# Shaping an antibody against macrophage migration inhibitory factor

The target is macrophage migration inhibitory factor from lampreys (Petromyzontidae).

Target sequence: MPTFVIHTNVSADRVSASVHDEVTALVAKALGKPVQYVAVHVVPGQLMSFGGTKEPCALAHLSSIGKISPAENKKYSALLSEAMNTHLGIPKDRMYIAFHNQDPANVGWNGSTFA

Starting antibody Fv, numbered sequentially along each chain: VH: QVQLQQSGAELMKPGASVKISCKATGYTFTFSANEWVKQRPGHGLEWIGEIWPSPGVTNYNEKFKGKATFTADTSSNTAYMQLSSLTSEDSAVYYCARLYFSAKKDETYWGQGTSVTVSS VL: DIKMTQSPSSMYASLGERVTITCKASQDVSFFVSWFQQKPGKSPKTLIYRGNKLYDGVPSRFSGSGSGQDYSLTISSLEYEDMGIYYCLQDIMFSSTFGSGTKLEIK

Predicted starting complex, target first:
Amino acid sequence: MPTFVIHTNVSADRVSASVHDEVTALVAKALGKPVQYVAVHVVPGQLMSFGGTKEPCALAHLSSIGKISPAENKKYSALLSEAMNTHLGIPKDRMYIAFHNQDPANVGWNGSTFA
Amino acid sequence: QVQLQQSGAELMKPGASVKISCKATGYTFTFSANEWVKQRPGHGLEWIGEIWPSPGVTNYNEKFKGKATFTADTSSNTAYMQLSSLTSEDSAVYYCARLYFSAKKDETYWGQGTSVTVSS
Amino acid sequence: DIKMTQSPSSMYASLGERVTITCKASQDVSFFVSWFQQKPGKSPKTLIYRGNKLYDGVPSRFSGSGSGQDYSLTISSLEYEDMGIYYCLQDIMFSSTFGSGTKLEIK
């Protein structure tokens, strides 16, 4: 069920055509989850600021059932920030990534939960 | 078109350190890891660890923590492994490999290997 | 750490024979299994990635199968050039483990 959602003020036409494929693979490998369960959502062109300025910035969320811990999150932050800088041109110090560890009972899929 | 070239064979004394290089040529994707693998004569392949050259994330096989240290120079597209406090057990061929991946496929490239011989 | 139990350690087979090599992981590795062939004095060559995907340029007589903890490499009809040592590798979650290898000898 891993999901990665990123909201950014970068316009849609500046988003790399490969971002979904490459971020999907990164998330799958980093979390040890099959690629078919990974969802990636890039939300461009948003009214946003960071530190009081409107230069390129982002707010992101990584959610997973397990594999979310302080030590692992540092590795995810390093890799995902690099990927977002490469694909969207967002400086790494102008984004936040929130990490969410999900209870299997709180994730629905295919008409059921993962409980 | 991607090729990995490793530095040449090394003859070392016990207690010394050695640094092996692995240079990638040809265009590369942003998502790549540089892997390091040991093979002693008559033995199988053993994973030492990896470096993601940008941003420099490293992961070590616990057995090799304190023995191997990875670095990378992204401007020259070169990864390095340093082996410290060499003993005869460090005599082996060391391979680097580069893994490039996307949701659709992986691309794996192997270096030619670097022979390290530690003589007493 | 995830252990990879590869079997057999060695085997003899005839030309044209179907050959199967197996690897069992100590936990679910979600198809993050690759298979390699190594000739004496040469670097390994990738045969299969992500459990069952054939690497570019590898003959179609090679195939990968399995899921969860259990993975197999099959050569549908053995050829002379297939002699060598075969390794599986799991590479999940920033960690990797090779199987111990299978030496494949002809006749």
């Amino acid at each position: 069920m891993p999901t990665f959602v990123i909201h950014t003020n970068v316009s849609a036409d500046r988003v790399s055509a490969s971002v979904h494929d490459e971020v999907t693979a990164l998330v799958a490998k980093a979390l040890g989850k099959p690629v078919q369960y990974v969802a990636v959502h890039v939300v461009p062109g948003q009214l946003m600021s960071f530190g009081g300025t409107k230069e390129p910035c982002a707010l992101a969320h990584l959610s997973s059932i397990g594999k979310i811990s302080p030590a692992e999150n540092k590795k995810y932050s390093a890799l995902l920030s690099e990927a977002m800088n490469t694909h969207l041109g967002i400086p790494k110090d102008r984004m936040y990534i929130a990490f969410h560890n999900q209870d299997p009972a709180n994730v629905g899929w295919n008409g059921s939960t993962f409980a | 078109q991607v090729q990995l070239q490793q530095s040449g064979a090394e003859l070392m004394k016990p207690g010394a350190s050695v640094k092996i290089s692995c240079k990638a040529t040809g265009y590369t994707f942003t998502f790549s890891a540089n892997e390091w693998v040991k093979q002693r004569p008559g033995h199988g392949l053993e994973w030492i660890g990896e470096i993601w050259p940008s941003p420099g994330v490293t992961n070590y096989n616990e057995k090799f923590k304190g023995k191997a240290t990875f670095t990378a120079d992204t401007s020259s597209n070169t990864a390095y492994m340093q082996l410290s406090s060499l003993t005869s057990e460090d005599s082996a061929v060391y391979y680097c490999a580069r893994l490039y991946f996307s949701a659709k496929k992986d691309e794996t490239y192997w270096g030619q290997g670097t022979s390290v011989t530690v003589s007493s | 750490d995830i252990k990879m139990t590869q079997s057999p350690s060695s085997m003899y087979a005839s030309l044209g024979e179907r050959v199967t090599i197996t690897c069992k992981a100590s936990q679910d590795v979600s198809f993050f299994v690759s298979w390699f062939q190594q000739k004496p004095g040469k670097s390994p060559k990738t045969l299969i990635y992500r459990g069952n995907k054939l690497y570019d340029g590898v003959p179609s007589r090679f195939s990968g199968s399995g899921s969860g903890q259990d993975y197999s490499l099959t050569i549908s009809s053995l050829e002379y050039e297939d002699m060598g040592i075969y390794y599986c590798l799991q590479d999940i979650m920033f960690s990797s483990t090779f199987g111990s290898g299978t030496k494949l000898e002809i006749k």

Every structure and change in binding described here is predicted, not measured.

## The heavy-chain loops and light-chain aromatics

Q: Heavy-chain Thr30 rests against target Thr86. With serine in its place, do we lose predicted affinity?

A: Yes, it falls, and no reliable binding arrangement emerges. Threonine's methyl group may support that contact, and Thr30 stays.

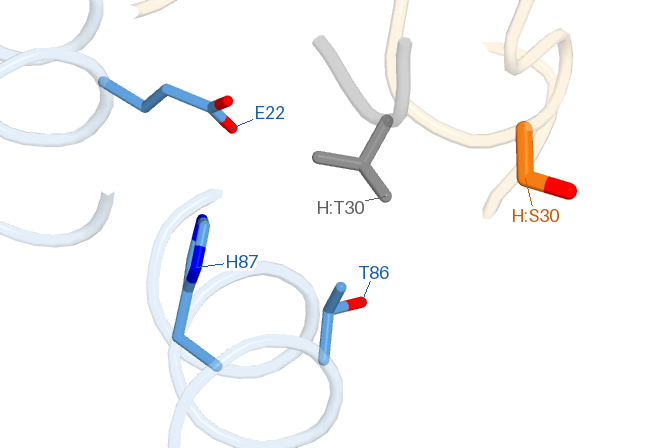
Heavy-chain Ser30, overlaid on the earlier pose near target Thr86, with the old side chain gray, the new orange and target residues blue. Dashes in these pictures mark polar contacts in a single prediction; some don't hold up in repeat predictions, and the text doesn't count them.

Q: Heavy-chain Lys104 grazes target Asp21, while light-chain Phe94 nestles among target Ala30, Lys75, Tyr76 and Leu79. Does a variant with tyrosine in place of Lys104 and glutamate in place of Phe94 gain or lose affinity?

A: It loses much predicted affinity and cannot be placed reliably. Putting charge into a largely nonpolar patch is a plausible cause, though neither mutation is tested alone.

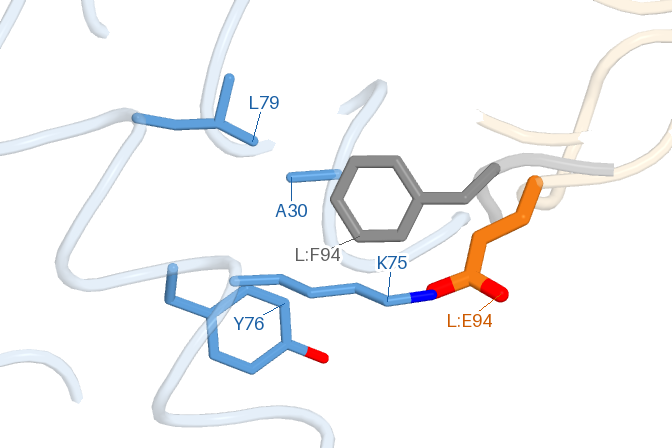
Glutamate in place of light-chain Phe94, with target Ala30, Lys75, Tyr76 and Leu79.

Q: Light-chain Phe32 lies against target Ala28, Lys29 and Gly32. How does tryptophan in its place affect binding strength?

A: Predicted strength increases, and Trp32 is carried forward. It keeps those contacts, reaches target Val35 and hydrogen-bonds to the backbone of target Lys33. Its larger ring and NH donor probably explain the gain.

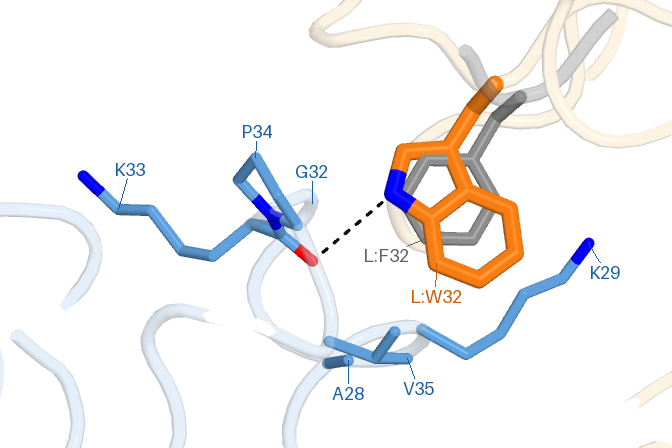
Tryptophan in place of light-chain Phe32, with target Ala28, Lys29, Lys33 and Val35.

## The heavy chain against the helices

Q: Heavy-chain Phe31 touches target Glu82 and Ala83; heavy-chain Trp52 touches target Leu26 and Leu79. With isoleucine in place of Phe31 and tyrosine in place of Trp52, how does the variant rank against the best design so far?

A: Above it in predicted binding, so both are kept. Ile31 preserves its predecessor's contacts, while Tyr52 retains only Leu79. Smaller side chains may let the loops settle better, but their contributions cannot be separated.

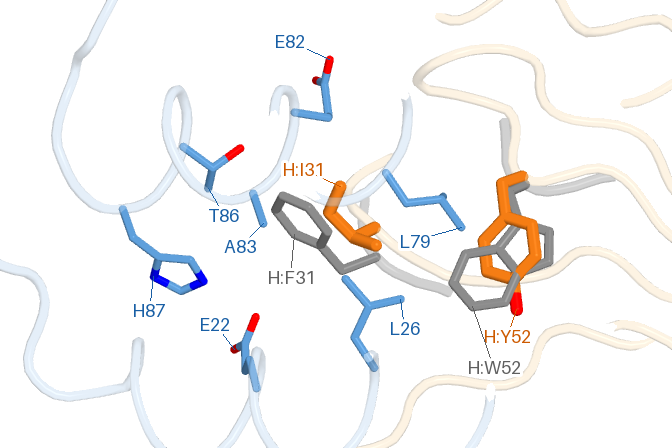
Heavy-chain Ile31 and Tyr52 replacing phenylalanine and tryptophan, near target Leu26, Leu79, Glu82 and Ala83.

Q: Heavy-chain Asn59 hydrogen-bonds to target Lys75, and heavy-chain Ser102 touches target Asp21. Assuming aspartate in place of Asn59 and leucine in place of Ser102, is binding predicted to drop?

A: Yes, steeply, leaving no dependable pose. Leucine may suit its acidic surroundings poorly, although the aspartate could also be responsible.

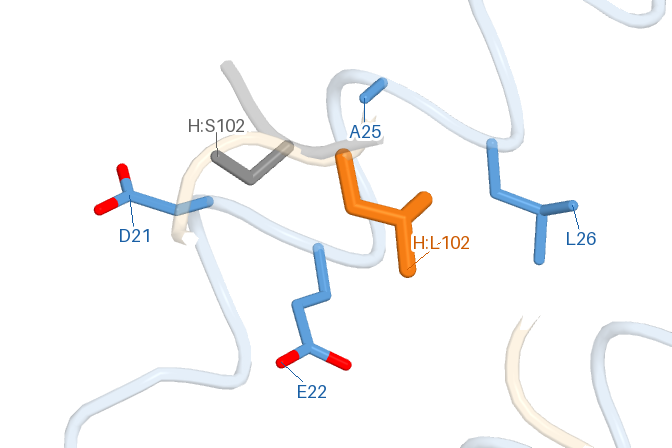
Leucine in place of heavy-chain Ser102, overlaid on the earlier pose near target Asp21 and Glu22.

Q: Heavy-chain Tyr52 meets target Leu79, and heavy-chain Phe101 covers target Ala25, Leu26 and Lys29. With threonine in place of Tyr52 and alanine in place of Phe101, do we lose affinity?

A: Yes, predicted affinity falls sharply, and the pose becomes uncertain. Removing both rings probably strips away too much nonpolar contact.

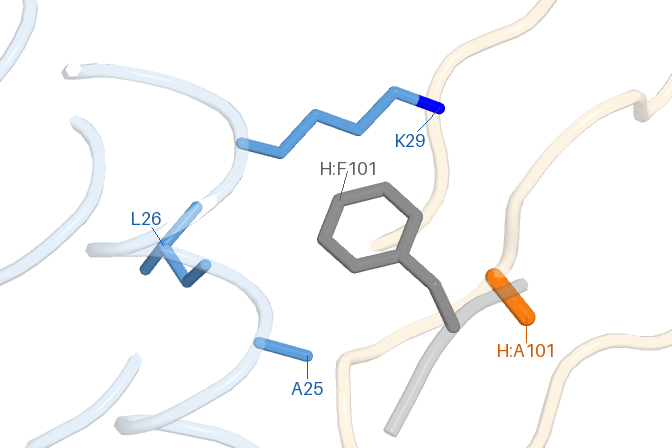
Alanine in place of heavy-chain Phe101, overlaid on the earlier pose near target Ala25, Leu26 and Lys29.

Q: Heavy-chain Pro55 sits against target Ala78, Leu79 and Glu82. Does alanine in its place gain or lose affinity?

A: Neither; predicted affinity is about the same, and the mutation is not adopted here. Alanine still touches Leu79 and Glu82, so a small nonpolar group seems sufficient.

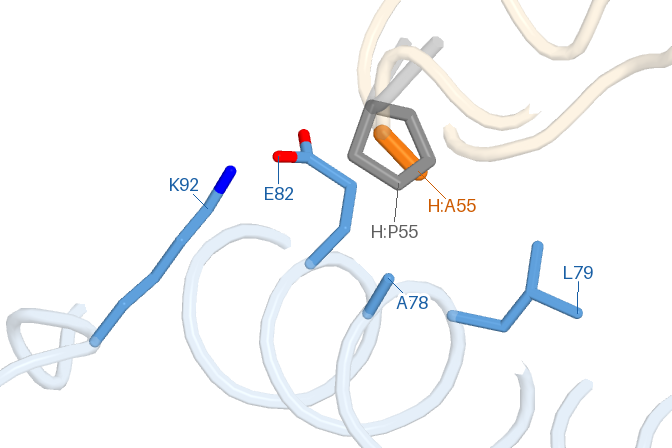
Alanine in place of heavy-chain Pro55, with target Ala78, Leu79 and Glu82.

Q: Heavy-chain Tyr52 contacts target Leu79. Heavy-chain Ala103 touches target Asp21 and Thr24, sharing a backbone hydrogen bond with Asp21. How do asparagine in place of Tyr52 and leucine in place of Ala103 affect binding strength?

A: Computed strength decreases. Asn52 makes no lasting contact, while Leu103 reaches target Ala25 and Val35 but loses the backbone bond. Either loss could outweigh the added packing.

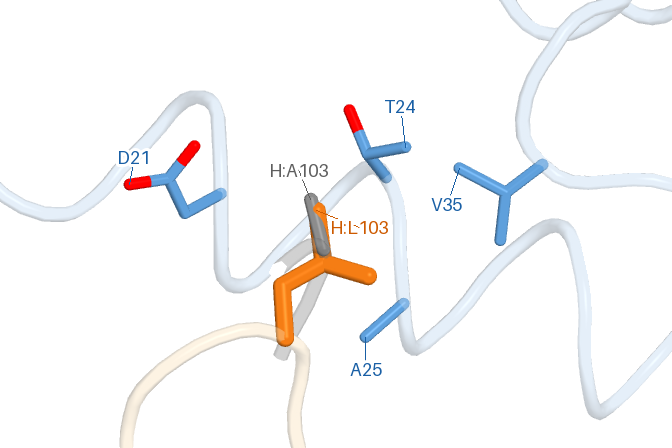
Leucine in place of heavy-chain Ala103, with target Asp21, Thr24, Ala25 and Val35.

## The edges of the site

Q: Light-chain Phe31 only brushes target Pro34 and Gln36. How does tyrosine in its place rank against the best design so far?

A: About level in predicted binding, so Phe31 stays. Tyrosine leans more fully on Pro34, apparently to little effect.

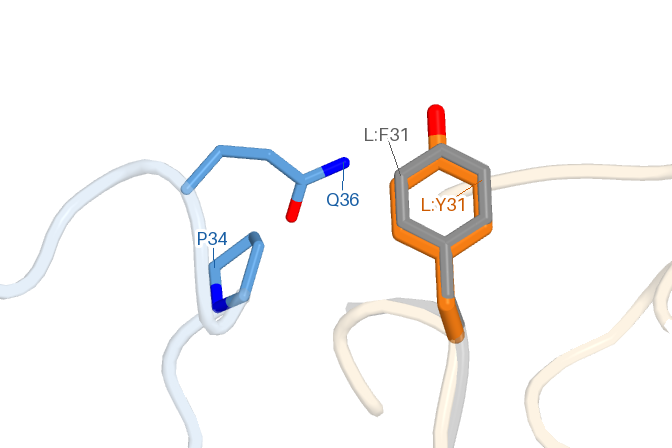
Tyrosine in place of light-chain Phe31, with target Pro34 and Gln36.

Q: Assume serine in place of heavy-chain Pro55, which contacts target Ala78, Leu79 and Glu82. Is binding predicted to drop?

A: Yes. Serine merely skims target Ala78 and Lys92. Since alanine is tolerated, the likely problem is polarity beside Leu79 rather than loss of the proline ring.

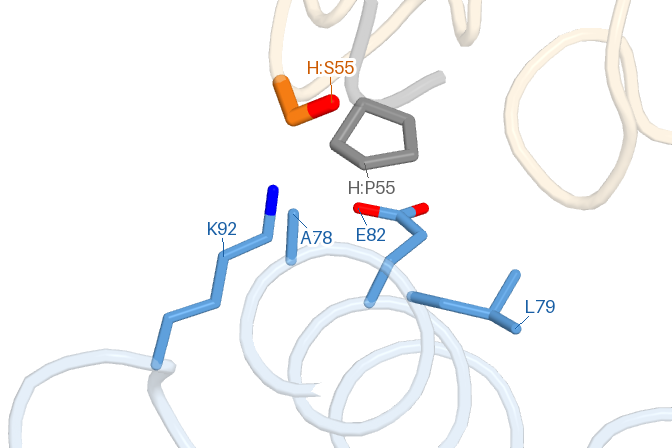
Serine in place of heavy-chain Pro55, with target Ala78, Leu79, Glu82 and Lys92.

Q: Heavy-chain Val57 touches target Lys75 and Leu79. With tyrosine in its place, do we lose affinity?

A: Yes, modelled affinity falls. Tyrosine keeps only Lys75, and heavy-chain Pro55 loses target Leu79 and Glu82. The bulky ring may displace the loop.

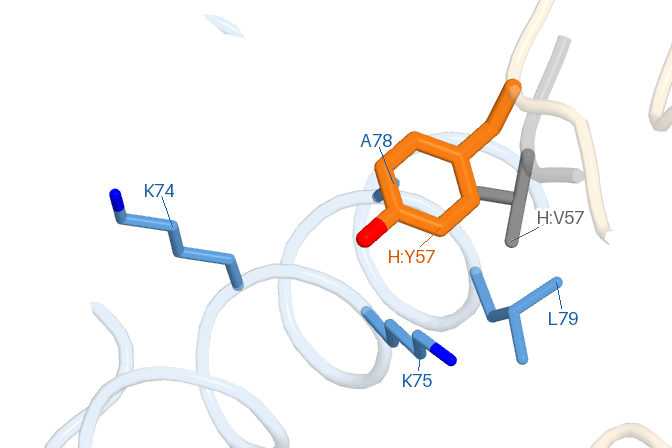
Tyrosine in place of heavy-chain Val57, with target Lys75 and Leu79.

Q: Heavy-chain Pro55 meets target Ala78, Leu79 and Glu82; heavy-chain Ala103 meets target Asp21 and Thr24. With isoleucine in place of Pro55 and histidine in place of Ala103, is affinity gained or lost?

A: A large loss is predicted. Ile55 keeps proline's contacts, while His103 reaches target Val35 but, like leucine, gives up the backbone bond to Asp21. Crowding at either position could be the cause.

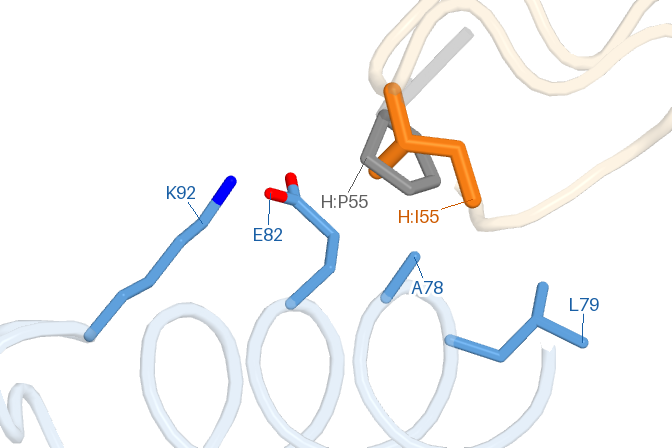
Isoleucine in place of heavy-chain Pro55, with target Ala78, Leu79 and Glu82.

## Around target Lys29

Q: Light-chain Trp32 touches target Ala28, Lys29 and Val35 and bonds to the Lys33 backbone. What does glutamate in its place do to binding strength?

A: Predicted strength decreases. Glutamate scarcely reaches Val35. Despite the nearby lysines, this spot seems to favor a broad ring over a negative charge.

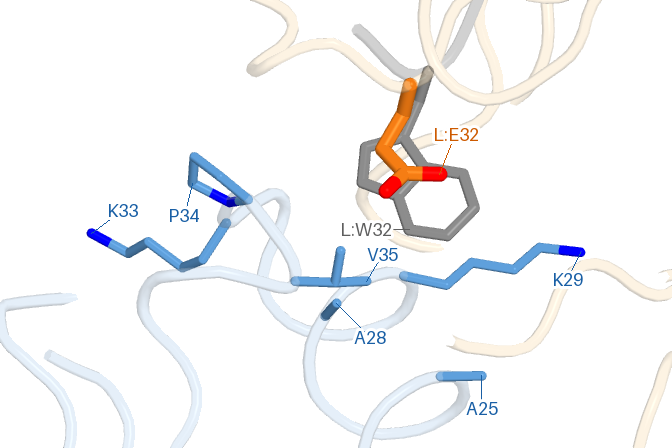
Glutamate in place of light-chain Trp32, with target Ala28, Lys29, Lys33 and Val35.

Q: Light-chain Asp91 forms a salt bridge with target Lys29. How does tyrosine in its place rank against the best design so far?

A: Above it in predicted binding, and Tyr91 is kept. The salt bridge goes, but tyrosine lies against Lys29 and makes a backbone hydrogen bond with it. Heavy-chain Ser102 and Ala103 also gain hydrogen bonds to target Asp21. Covering lysine's hydrocarbon stem may be worth more than pairing its charge.

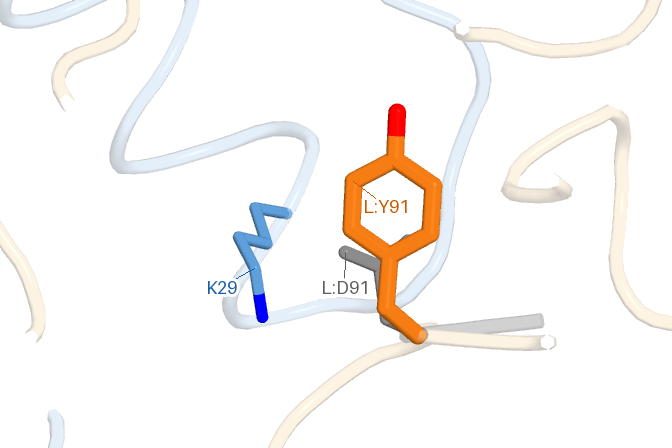
Tyrosine in place of light-chain Asp91, with target Lys29.

Q: Heavy-chain Phe101 touches target Ala25 and Lys29, and light-chain Tyr91 also holds Lys29. Assuming aspartate in place of Phe101 and tryptophan in place of Tyr91, is binding predicted to drop?

A: Yes, greatly. Asp101 hardly meets Ala25, and Trp91 touches Lys29 without the backbone bond. Lost nonpolar contact, an oversized ring or both may be responsible.

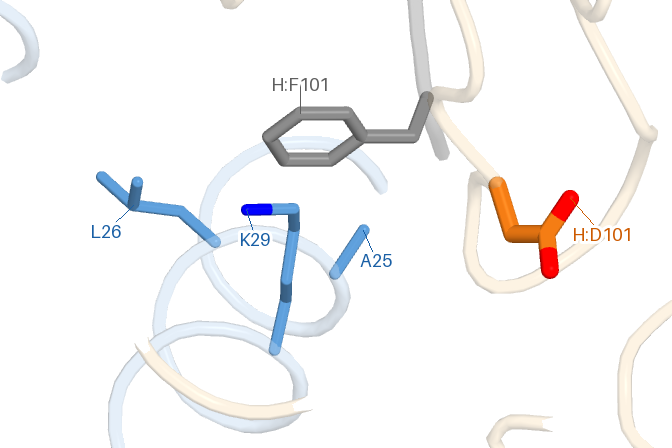
Aspartate in place of heavy-chain Phe101, with target Ala25, Leu26 and Lys29.

## Beside the target's acidic residues

Q: Heavy-chain Pro55 contacts target Ala78, Leu79 and Glu82; heavy-chain Ser102 hydrogen-bonds to target Asp21. With alanine in place of Pro55 and asparagine in place of Ser102, do we lose affinity?

A: No, we gain predicted affinity, and both are kept. Ala55 retains Leu79 and Glu82, Asn102 touches target Asp21 and Glu22, and heavy-chain Tyr100 gains a hydrogen bond to Glu22. Alanine alone is neutral in an earlier design, so asparagine is the likelier contributor.

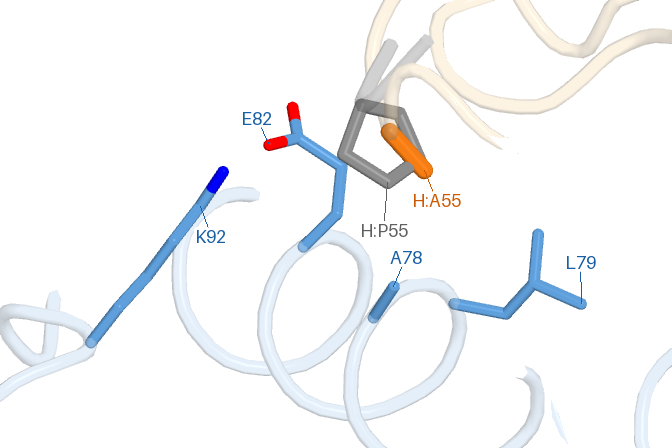
Alanine in place of heavy-chain Pro55, with target Ala78, Leu79 and Glu82.

## The whole interface

The best design overall carries heavy-chain Ile31, Tyr52, Ala55 and Asn102 with light-chain Trp32 and Tyr91. It is predicted to bind far better than the start.

Final sequence: VH: QVQLQQSGAELMKPGASVKISCKATGYTFTISANEWVKQRPGHGLEWIGEIYPSAGVTNYNEKFKGKATFTADTSSNTAYMQLSSLTSEDSAVYYCARLYFNAKKDETYWGQGTSVTVSS VL: DIKMTQSPSSMYASLGERVTITCKASQDVSFWVSWFQQKPGKSPKTLIYRGNKLYDGVPSRFSGSGSGQDYSLTISSLEYEDMGIYYCLQYIMFSSTFGSGTKLEIK

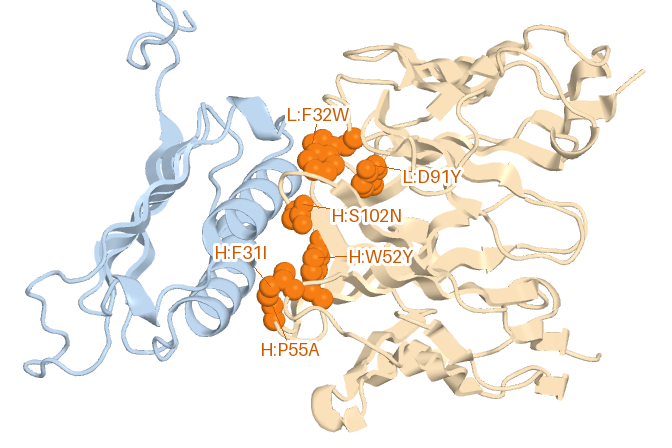
The final complex, target pale blue and binder pale orange, with side chains that differ from the start as orange spheres.

The predictions favor aromatic rings around target Lys29, supplied by light-chain Trp32 and Tyr91 and heavy-chain Phe101. Around target Leu79, they favor light-chain Phe94 and heavy-chain Tyr52, with compact nonpolar residues at heavy-chain positions 55 and 57. Heavy-chain Thr30 and Ile31 continue along that helix. Near target Asp21 and Glu22, they favor polar Asn102 and small Ala103 in the heavy chain, with the latter's backbone hydrogen bond intact.

They disfavor serine at heavy-chain position 30 or 55, tyrosine at heavy-chain position 57 and glutamate at light-chain position 32. Less certainly, because the mutations come in pairs, they also argue against acids replacing the other contact rings, a small polar residue at heavy-chain position 52 and bulk at heavy-chain position 103.